# Fitting an antibody Fv to Tepidibacter MltG

The binder covers a loop and neighbouring helical surfaces on the endolytic transglycosylase MltG from Tepidibacter, a patch where leucines lie among polar and charged residues.

Target sequence, possibly a single domain: MNINTTIEDTKTPSEDNSKIAMQDVVYFQVKSGQSGAQVASNLEDLGLIESSQDFLAKLKELNLENSIKANTYKLKTELSIDEIISILTK

Starting Fv: VH: EVQLVESGGGLVQPGGSLRLSCAASGFSISDAGMHWVRQAPGKGLEWVAVIIPEIGLTAYADSVKGRFTISADTSKNTAYLQMNSLRAEDTAVYYCARQPLGGVNALDYWGQGTLVTVSS VL: DIQMTQSPSSLSASVGDRVTITCRASQDIDDYLAWYQQKPGKAPKLLIYSASSLYSGVPSRFSGSGSGTDFTLTISSLQPEDFATYYCQQNYNIYLTFGQGTKVEIK

Co-folded model of the target and the binder:
């Protein structure tokens, strides 16, 4: 798995800065030939999704199981399953 | 009863623009993939574009990418195809078609089509 | 991307004949294949999805078979209303592609 984590300079919530949140970004690689199940497992392992089974079920429901493109993606850690699917299948 | 009604076709000069509408009834377009498929006179079917409103996904055939934009207004239950920089080879009947999600994996309902003619 | 090639481009047949039409994909598409019927001046109608599943309301004389790259639509006993053009279409991914069509004509 060729996953790199890049953390931008952030201010964590505190009493002075509770309304300011920094966005963590993960560079997520999908390699040519990876299955939807492998992609879903990798997303879960990185904590980008809570459940690989739910992600895969959503892909199947949308008929996008074979539409994930090989690429290196810049993903925010707060994205929903729907947003991740849209990014990976464009 | 599922129905799809296309409108907005007509005669337009090369380089011009046209917006097609696909008004849907009997289902919510939020539960479907909405497709445009075109057919040039005497020719076969050519897929043009899809929108899956639930996740905001759009995709296009290479022949129209950068010139056509598919969109949806779920409050009006209508899909749209904005066609810019039109060319003679875009002359076709344009159908909208439904892909149900989580079921029949195919285009199960089609509209009647609307004719677009691009001519000088 | 995924190319779909139909054979034959046209055929002539008599009422009652068994008709077969083939469709070949340029890559393995599992069973992600649909068949449509189109009559002149009309929109296509879905016949078969998932290679072999008969769509609701379609007569049982229509059947589909195949998986991977080679697919067949069969009309077991051709009826007068079956003279039309037939298209296969892959939906393995979101970039749909159609075969070029097969025109079935009365002999």

Numbering runs sequentially along each chain and follows no antibody scheme. At the start, heavy-chain CDR-H2 and CDR-H3 cover target Leu62 and Leu64, while light-chain CDR-L3 lies along target Asn66, Ser67 and Lys69. All structures and binding outcomes here are computational estimates, and none has been measured.

## Trial 1: Light-chain Tyr32→His

With Tyr32→His in place, the target is predicted to be engaged better than by the starting design. In CDR-L1, the tyrosine only grazes target Glu65 and Asn66, and the histidine only grazes target Asn63 and Asn66. These faint contacts do not explain the gain. The variant becomes the current lead.

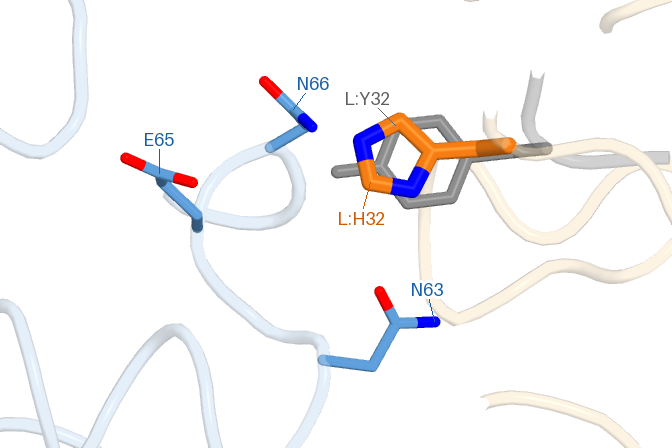
Light-chain Tyr32→His, with the old side chain in gray, the new one in orange, and target Asn63, Glu65 and Asn66 in blue. These views use one predicted model apiece and draw its polar contacts as dashes; only those that persist from model to model count as bonds in the text.

## Trial 2: Heavy-chain Leu101→Tyr

Leu101→Tyr reads as a non-event for predicted binding. The CDR-H3 leucine rests on target Leu62, and tyrosine extends that contact to target Glu61. The wider coverage appears to bring no net benefit, so the current lead stands.

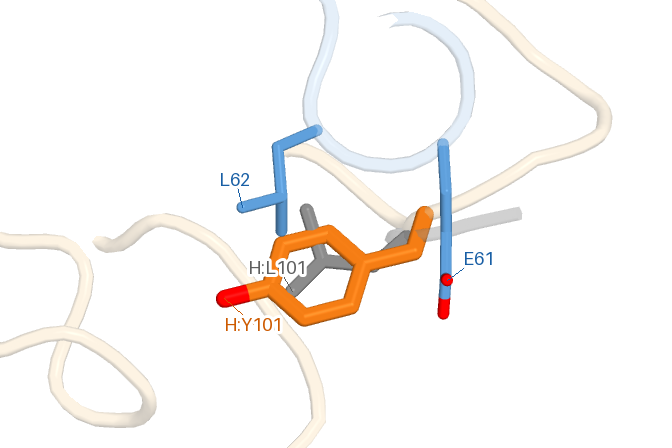
Heavy-chain Leu101→Tyr beside target Glu61 and Leu62.

## Trial 3: Light-chain Ile94→Lys

The mutation under evaluation is Ile94→Lys, and the result is a tighter predicted binder than the current lead. Both residues lie against target Ser67 and hydrogen-bond to it through the CDR-L3 backbone. Lysine gives up packing on target Leu64 and bonds to the backbone of target Thr89, while sitting near the like charge of target Lys69.

Nearby, light-chain Asn93 gains contact with target Asn66, and light-chain Tyr95 loses its hydrogen bond to target Lys69. A slender chain with a polar tip may suit this spot, though the new bond need not be the whole reason. The mutation is carried forward.

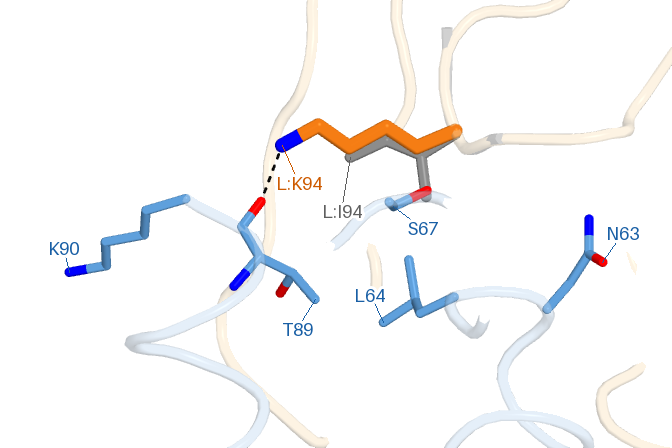
Light-chain Ile94→Lys among target Asn63, Leu64, Ser67, Thr89 and Lys90.

## Trial 4: Light-chain Tyr95→Asp

Modelled with the target, the Tyr95→Asp variant seems a weaker binder than the current lead. The CDR-L3 tyrosine now just brushes target Lys69, and aspartate finds no lasting contact despite its complementary charge. Light-chain Lys94 gains packing on target Leu64, but light-chain Asn93 loses it on target Asn66. The ring may help to hold the binder's loop in shape, and it stays.

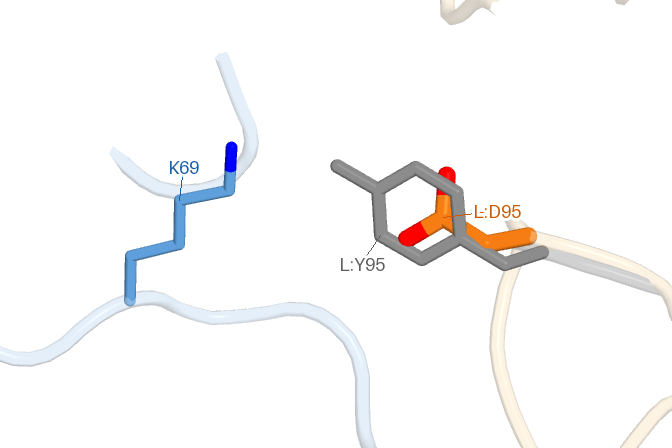
Light-chain Tyr95→Asp near target Lys69.

## Trial 5: Heavy-chain Ile52→Tyr

With Ile52→Tyr, predicted engagement is worse than for the current lead. The CDR-H2 isoleucine sits against target Leu64, whereas tyrosine lies on target Leu62 and hydrogen-bonds to its backbone. Heavy-chain Leu101 also reaches target Glu61, and light-chain Lys94 reaches target Leu64. These additions apparently cannot replace a compact hydrophobic fit, and isoleucine is kept.

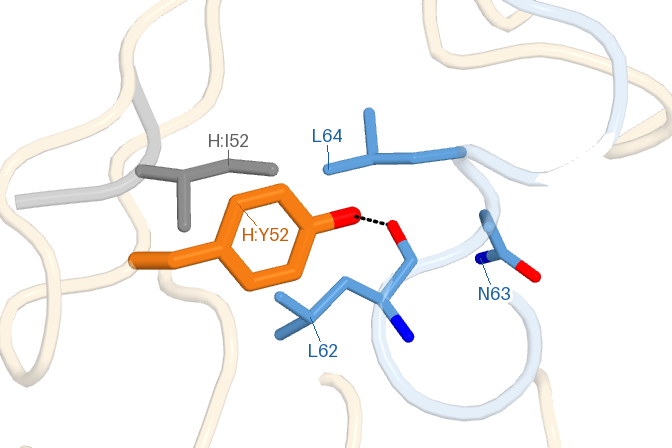
Heavy-chain Ile52→Tyr beside target Leu62, Asn63 and Leu64.

## Trial 6: Light-chain Tyr92→Lys

Tyr92→Lys amounts to a loss for predicted binding. The CDR-L3 tyrosine lies against target Asn66 and hydrogen-bonds to it through both backbone and side chain. Lysine keeps the packing and the backbone bond only. Losing the ring, the side-chain bond or both may be responsible, and the current lead is unchanged.

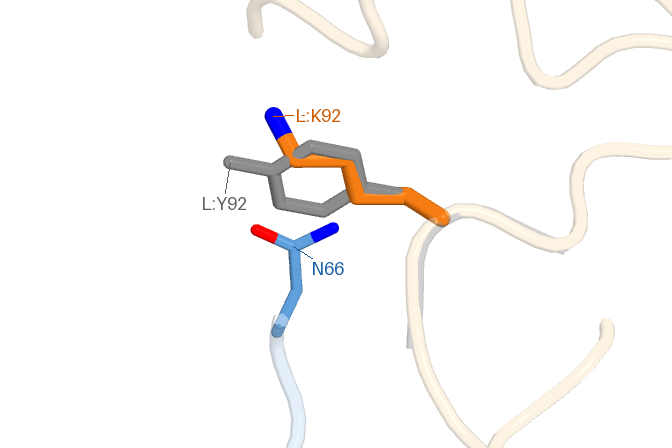
Light-chain Tyr92→Lys beside target Asn66.

## Trial 7: Light-chain Tyr95→Phe

This trial evaluates Tyr95→Phe, which is predicted to bind about as tightly as the current lead. The glancing contact with target Lys69 disappears at no evident cost. Set beside the aspartate result, this suggests that the ring matters more than its hydroxyl. The mutation is not adopted.

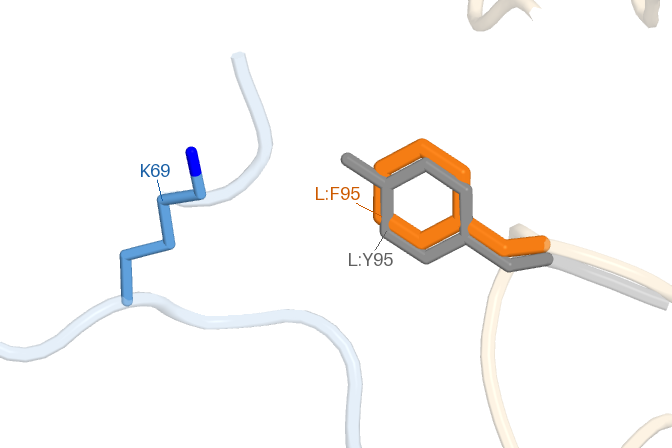
Light-chain Tyr95→Phe near target Lys69.

## Trial 8: Heavy-chain Ile55→Leu

In the modelled complex, the Ile55→Leu variant appears weaker than the current lead. The CDR-H2 isoleucine nestles against target Leu62, Asp82 and Ser86, with its backbone hydrogen-bonded to that serine. Leucine retains all of this except the packing on the serine. As the side chains are isomers, the position of the branch probably matters. Isoleucine stays.

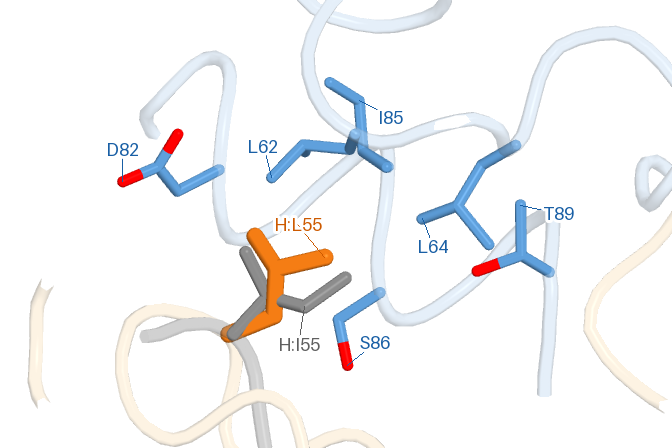
Heavy-chain Ile55→Leu among target Leu62, Leu64, Asp82, Ile85, Ser86 and Thr89.

## Trial 9: Heavy-chain Ile52→Arg

With Ile52→Arg in place, the target is predicted to be engaged far worse than by the current lead. Like tyrosine, arginine trades target Leu64 for packing on target Leu62 and a bond to its backbone, while heavy-chain Leu101 gains target Glu61. A long, charged side chain is probably costly to bury beside these leucines. The mutation is dropped.

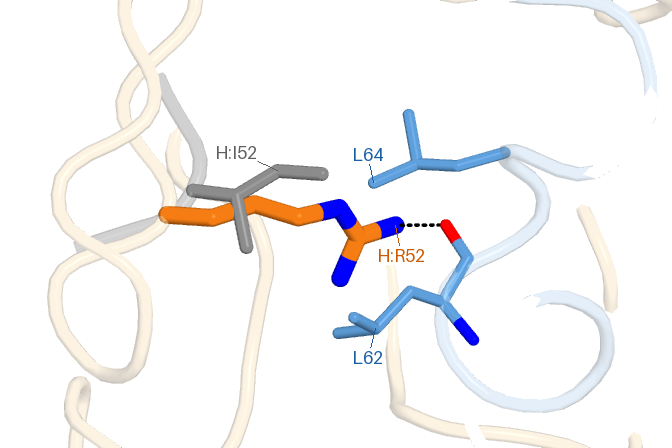
Heavy-chain Ile52→Arg beside target Leu62 and Leu64.

## Trial 10: Heavy-chain Ile55→Phe

Ile55→Phe comes out as a large loss for predicted binding. Phenylalanine still meets target Leu62 and Asp82 but loses both the packing and the hydrogen bond at target Ser86. The salt bridge from heavy-chain Glu54 to target Lys58 also goes. The ring may be bulky enough to displace this stretch of CDR-H2, and the current lead stands.

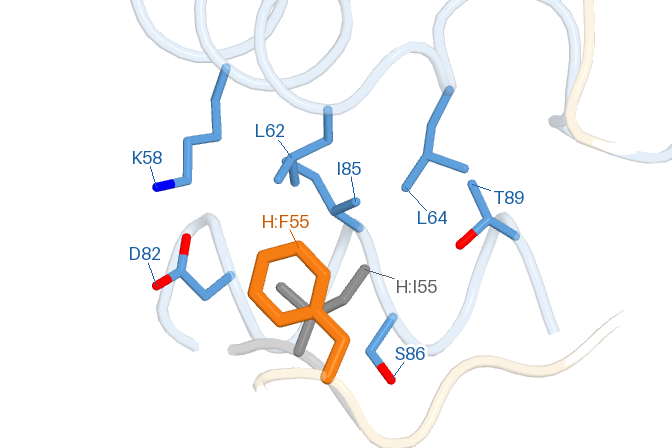
Heavy-chain Ile55→Phe with target residues including Lys58, Leu62, Asp82 and Ser86.

## Trial 11: Light-chain Asn91→Ser

Here the mutation is Asn91→Ser, and it yields a looser predicted binder than the current lead. Either residue hydrogen-bonds to target Asn63 through the CDR-L3 backbone, so the contacts leave the loss unexplained. Asparagine is retained.

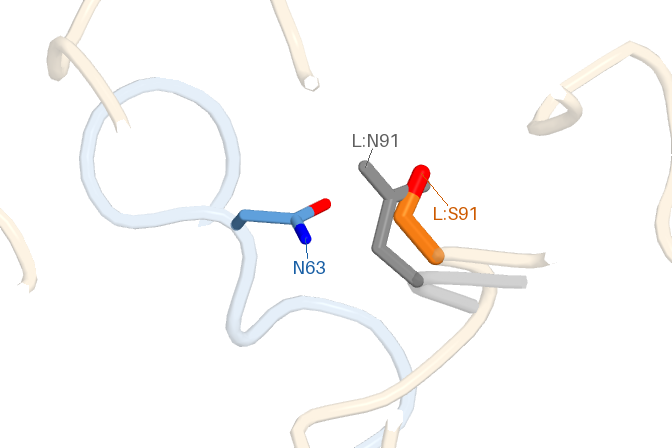
Light-chain Asn91→Ser beside target Asn63.

## Trial 12: Light-chain Lys94→Asn

The Lys94→Asn variant, as modelled, looks much weaker than the current lead. Asparagine keeps the hydrogen bonds to target Ser67 and Thr89, adds packing on target Leu64 and removes the like charge near target Lys69. Light-chain Asn93, however, loses its packing on target Asn66. That may contribute, although the contacts hardly account for so large a drop. Lysine stays.

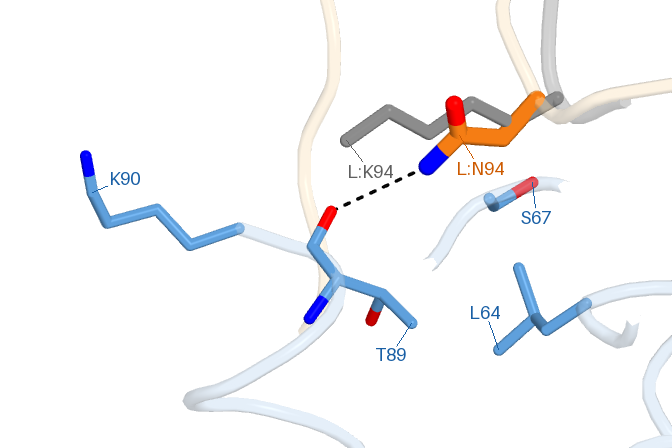
Light-chain Lys94→Asn among target Leu64, Ser67, Thr89 and Lys90.

## Trial 13: Light-chain Asn93→Phe

Carrying Asn93→Phe, the Fv is expected to engage the target less well than the current lead does. The CDR-L3 asparagine fits against target Asn66, while phenylalanine merely skims target Asn63, Asn66 and Ser67. Light-chain Tyr92 also loses its backbone bond to target Asn66, suggesting that the ring unsettles the loop. The mutation is set aside.

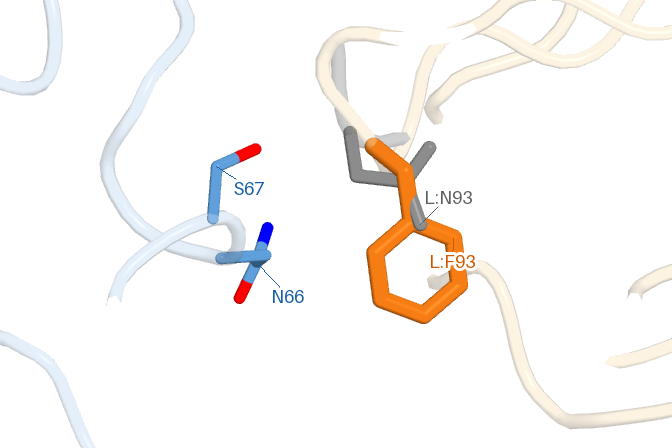
Light-chain Asn93→Phe beside target Asn66 and Ser67.

## Trial 14: Light-chain Lys94→Arg

Lys94→Arg counts as a loss for computed binding. Arginine keeps the positive charge near target Lys69 and bonds to the backbones of target Ser67 and Thr89, but its packing shifts from that serine to target Leu64 and Thr89. As with isoleucine or asparagine here, light-chain Asn93 does not pack against target Asn66. Lysine may therefore help by positioning its neighbour, and it is kept.

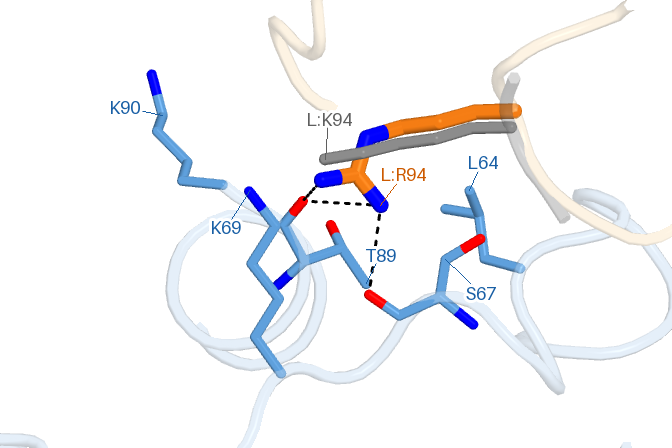
Light-chain Lys94→Arg among target Leu64, Ser67, Lys69, Thr89 and Lys90.

## Trial 15: Heavy-chain Gly33→Asn

The mutation on trial is Gly33→Asn, and the resulting Fv is predicted to bind more tightly than the current lead. The CDR-H1 glycine has no stable target contact, whereas asparagine hydrogen-bonds to the backbone of target Leu62. Heavy-chain Leu101 gains packing on target Glu61, as does light-chain Lys94 on target Leu64.

In exchange, heavy-chain Ile55 loses its bond to target Ser86, and heavy-chain Leu57 and Asn105 stop packing on target Leu64 and Asn63, respectively. The new bond plausibly pays off because it comes without sacrificing heavy-chain Ile52. This variant becomes the current lead.

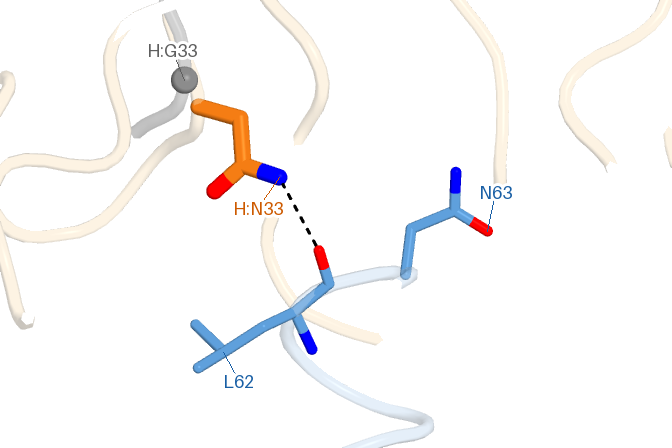
Heavy-chain Gly33→Asn beside target Leu62 and Asn63.

## Trial 16: Heavy-chain Leu101→Asn

Modelled in the complex, the Leu101→Asn variant seems a stronger binder than the current lead. Leucine now touches target Glu61 and Leu62, and asparagine keeps only the latter, with no new hydrogen bond. A small polar residue may sit more comfortably near the glutamate, but the contacts offer no clear cause. The mutation is carried forward.

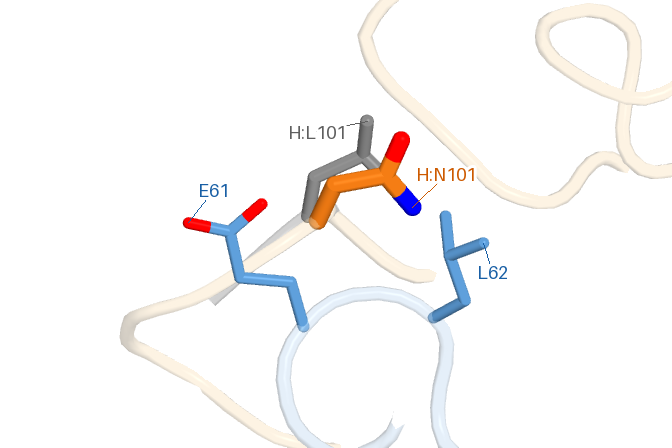
Heavy-chain Leu101→Asn beside target Glu61 and Leu62.

## Trial 17: Light-chain Tyr92→Glu

With Tyr92→Glu in place, predicted engagement is far worse than for the current lead. Glutamate reproduces the tyrosine's packing and hydrogen bonds with target Asn66, so lost contacts are not the explanation. Together with the lysine result, this suggests a preference for a neutral aromatic side chain over either charge. Tyrosine stays.

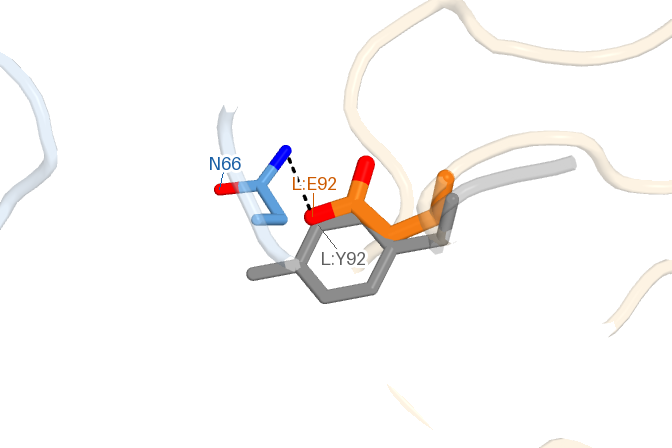
Light-chain Tyr92→Glu beside target Asn66.

## The final design

The best design is the lead from trial 16, which combines light-chain Tyr32→His and Ile94→Lys with heavy-chain Gly33→Asn and Leu101→Asn. It is predicted to bind far better than the starting Fv, and its interface is modelled with confidence.

Final Fv: VH: EVQLVESGGGLVQPGGSLRLSCAASGFSISDANMHWVRQAPGKGLEWVAVIIPEIGLTAYADSVKGRFTISADTSKNTAYLQMNSLRAEDTAVYYCARQPNGGVNALDYWGQGTLVTVSS VL: DIQMTQSPSSLSASVGDRVTITCRASQDIDDHLAWYQQKPGKAPKLLIYSASSLYSGVPSRFSGSGSGTDFTLTISSLQPEDFATYYCQQNYNKYLTFGQGTKVEIK

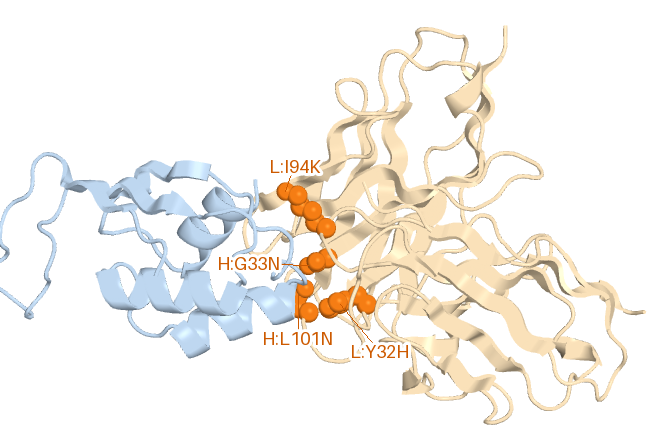
The whole final complex, with the target in pale blue, the binder in pale orange and the mutated side chains as orange spheres.

## What this target wants from a binder

Around target Leu62 and Leu64, the predictions favor compact, branched hydrophobic residues, specifically isoleucine at heavy-chain positions 52 and 55. Beside them they favor asparagine at heavy-chain 33, which reaches the target backbone, and at heavy-chain 101. Heavy-chain Glu54, Leu57, Gly102 and Asn105 also contact target Lys58, Thr89, Glu61 and Asn63, respectively, though alternatives there are untested.

Along target Asn63 to Ser67, the predictions favor light-chain Asn91, aromatic Tyr92, small polar Asn93 and Lys94, for which even arginine is a poorer substitute. At the fringe, histidine is preferred to tyrosine at light-chain 32, and either tyrosine or phenylalanine serves at light-chain 95.

They disfavor bulkier side chains at heavy-chain 52 and 55 or light-chain 93, either charge at light-chain 92, and aspartate at light-chain 95. An added hydrogen bond looks most useful where it leaves the heavy-chain isoleucines packed against the target's leucines.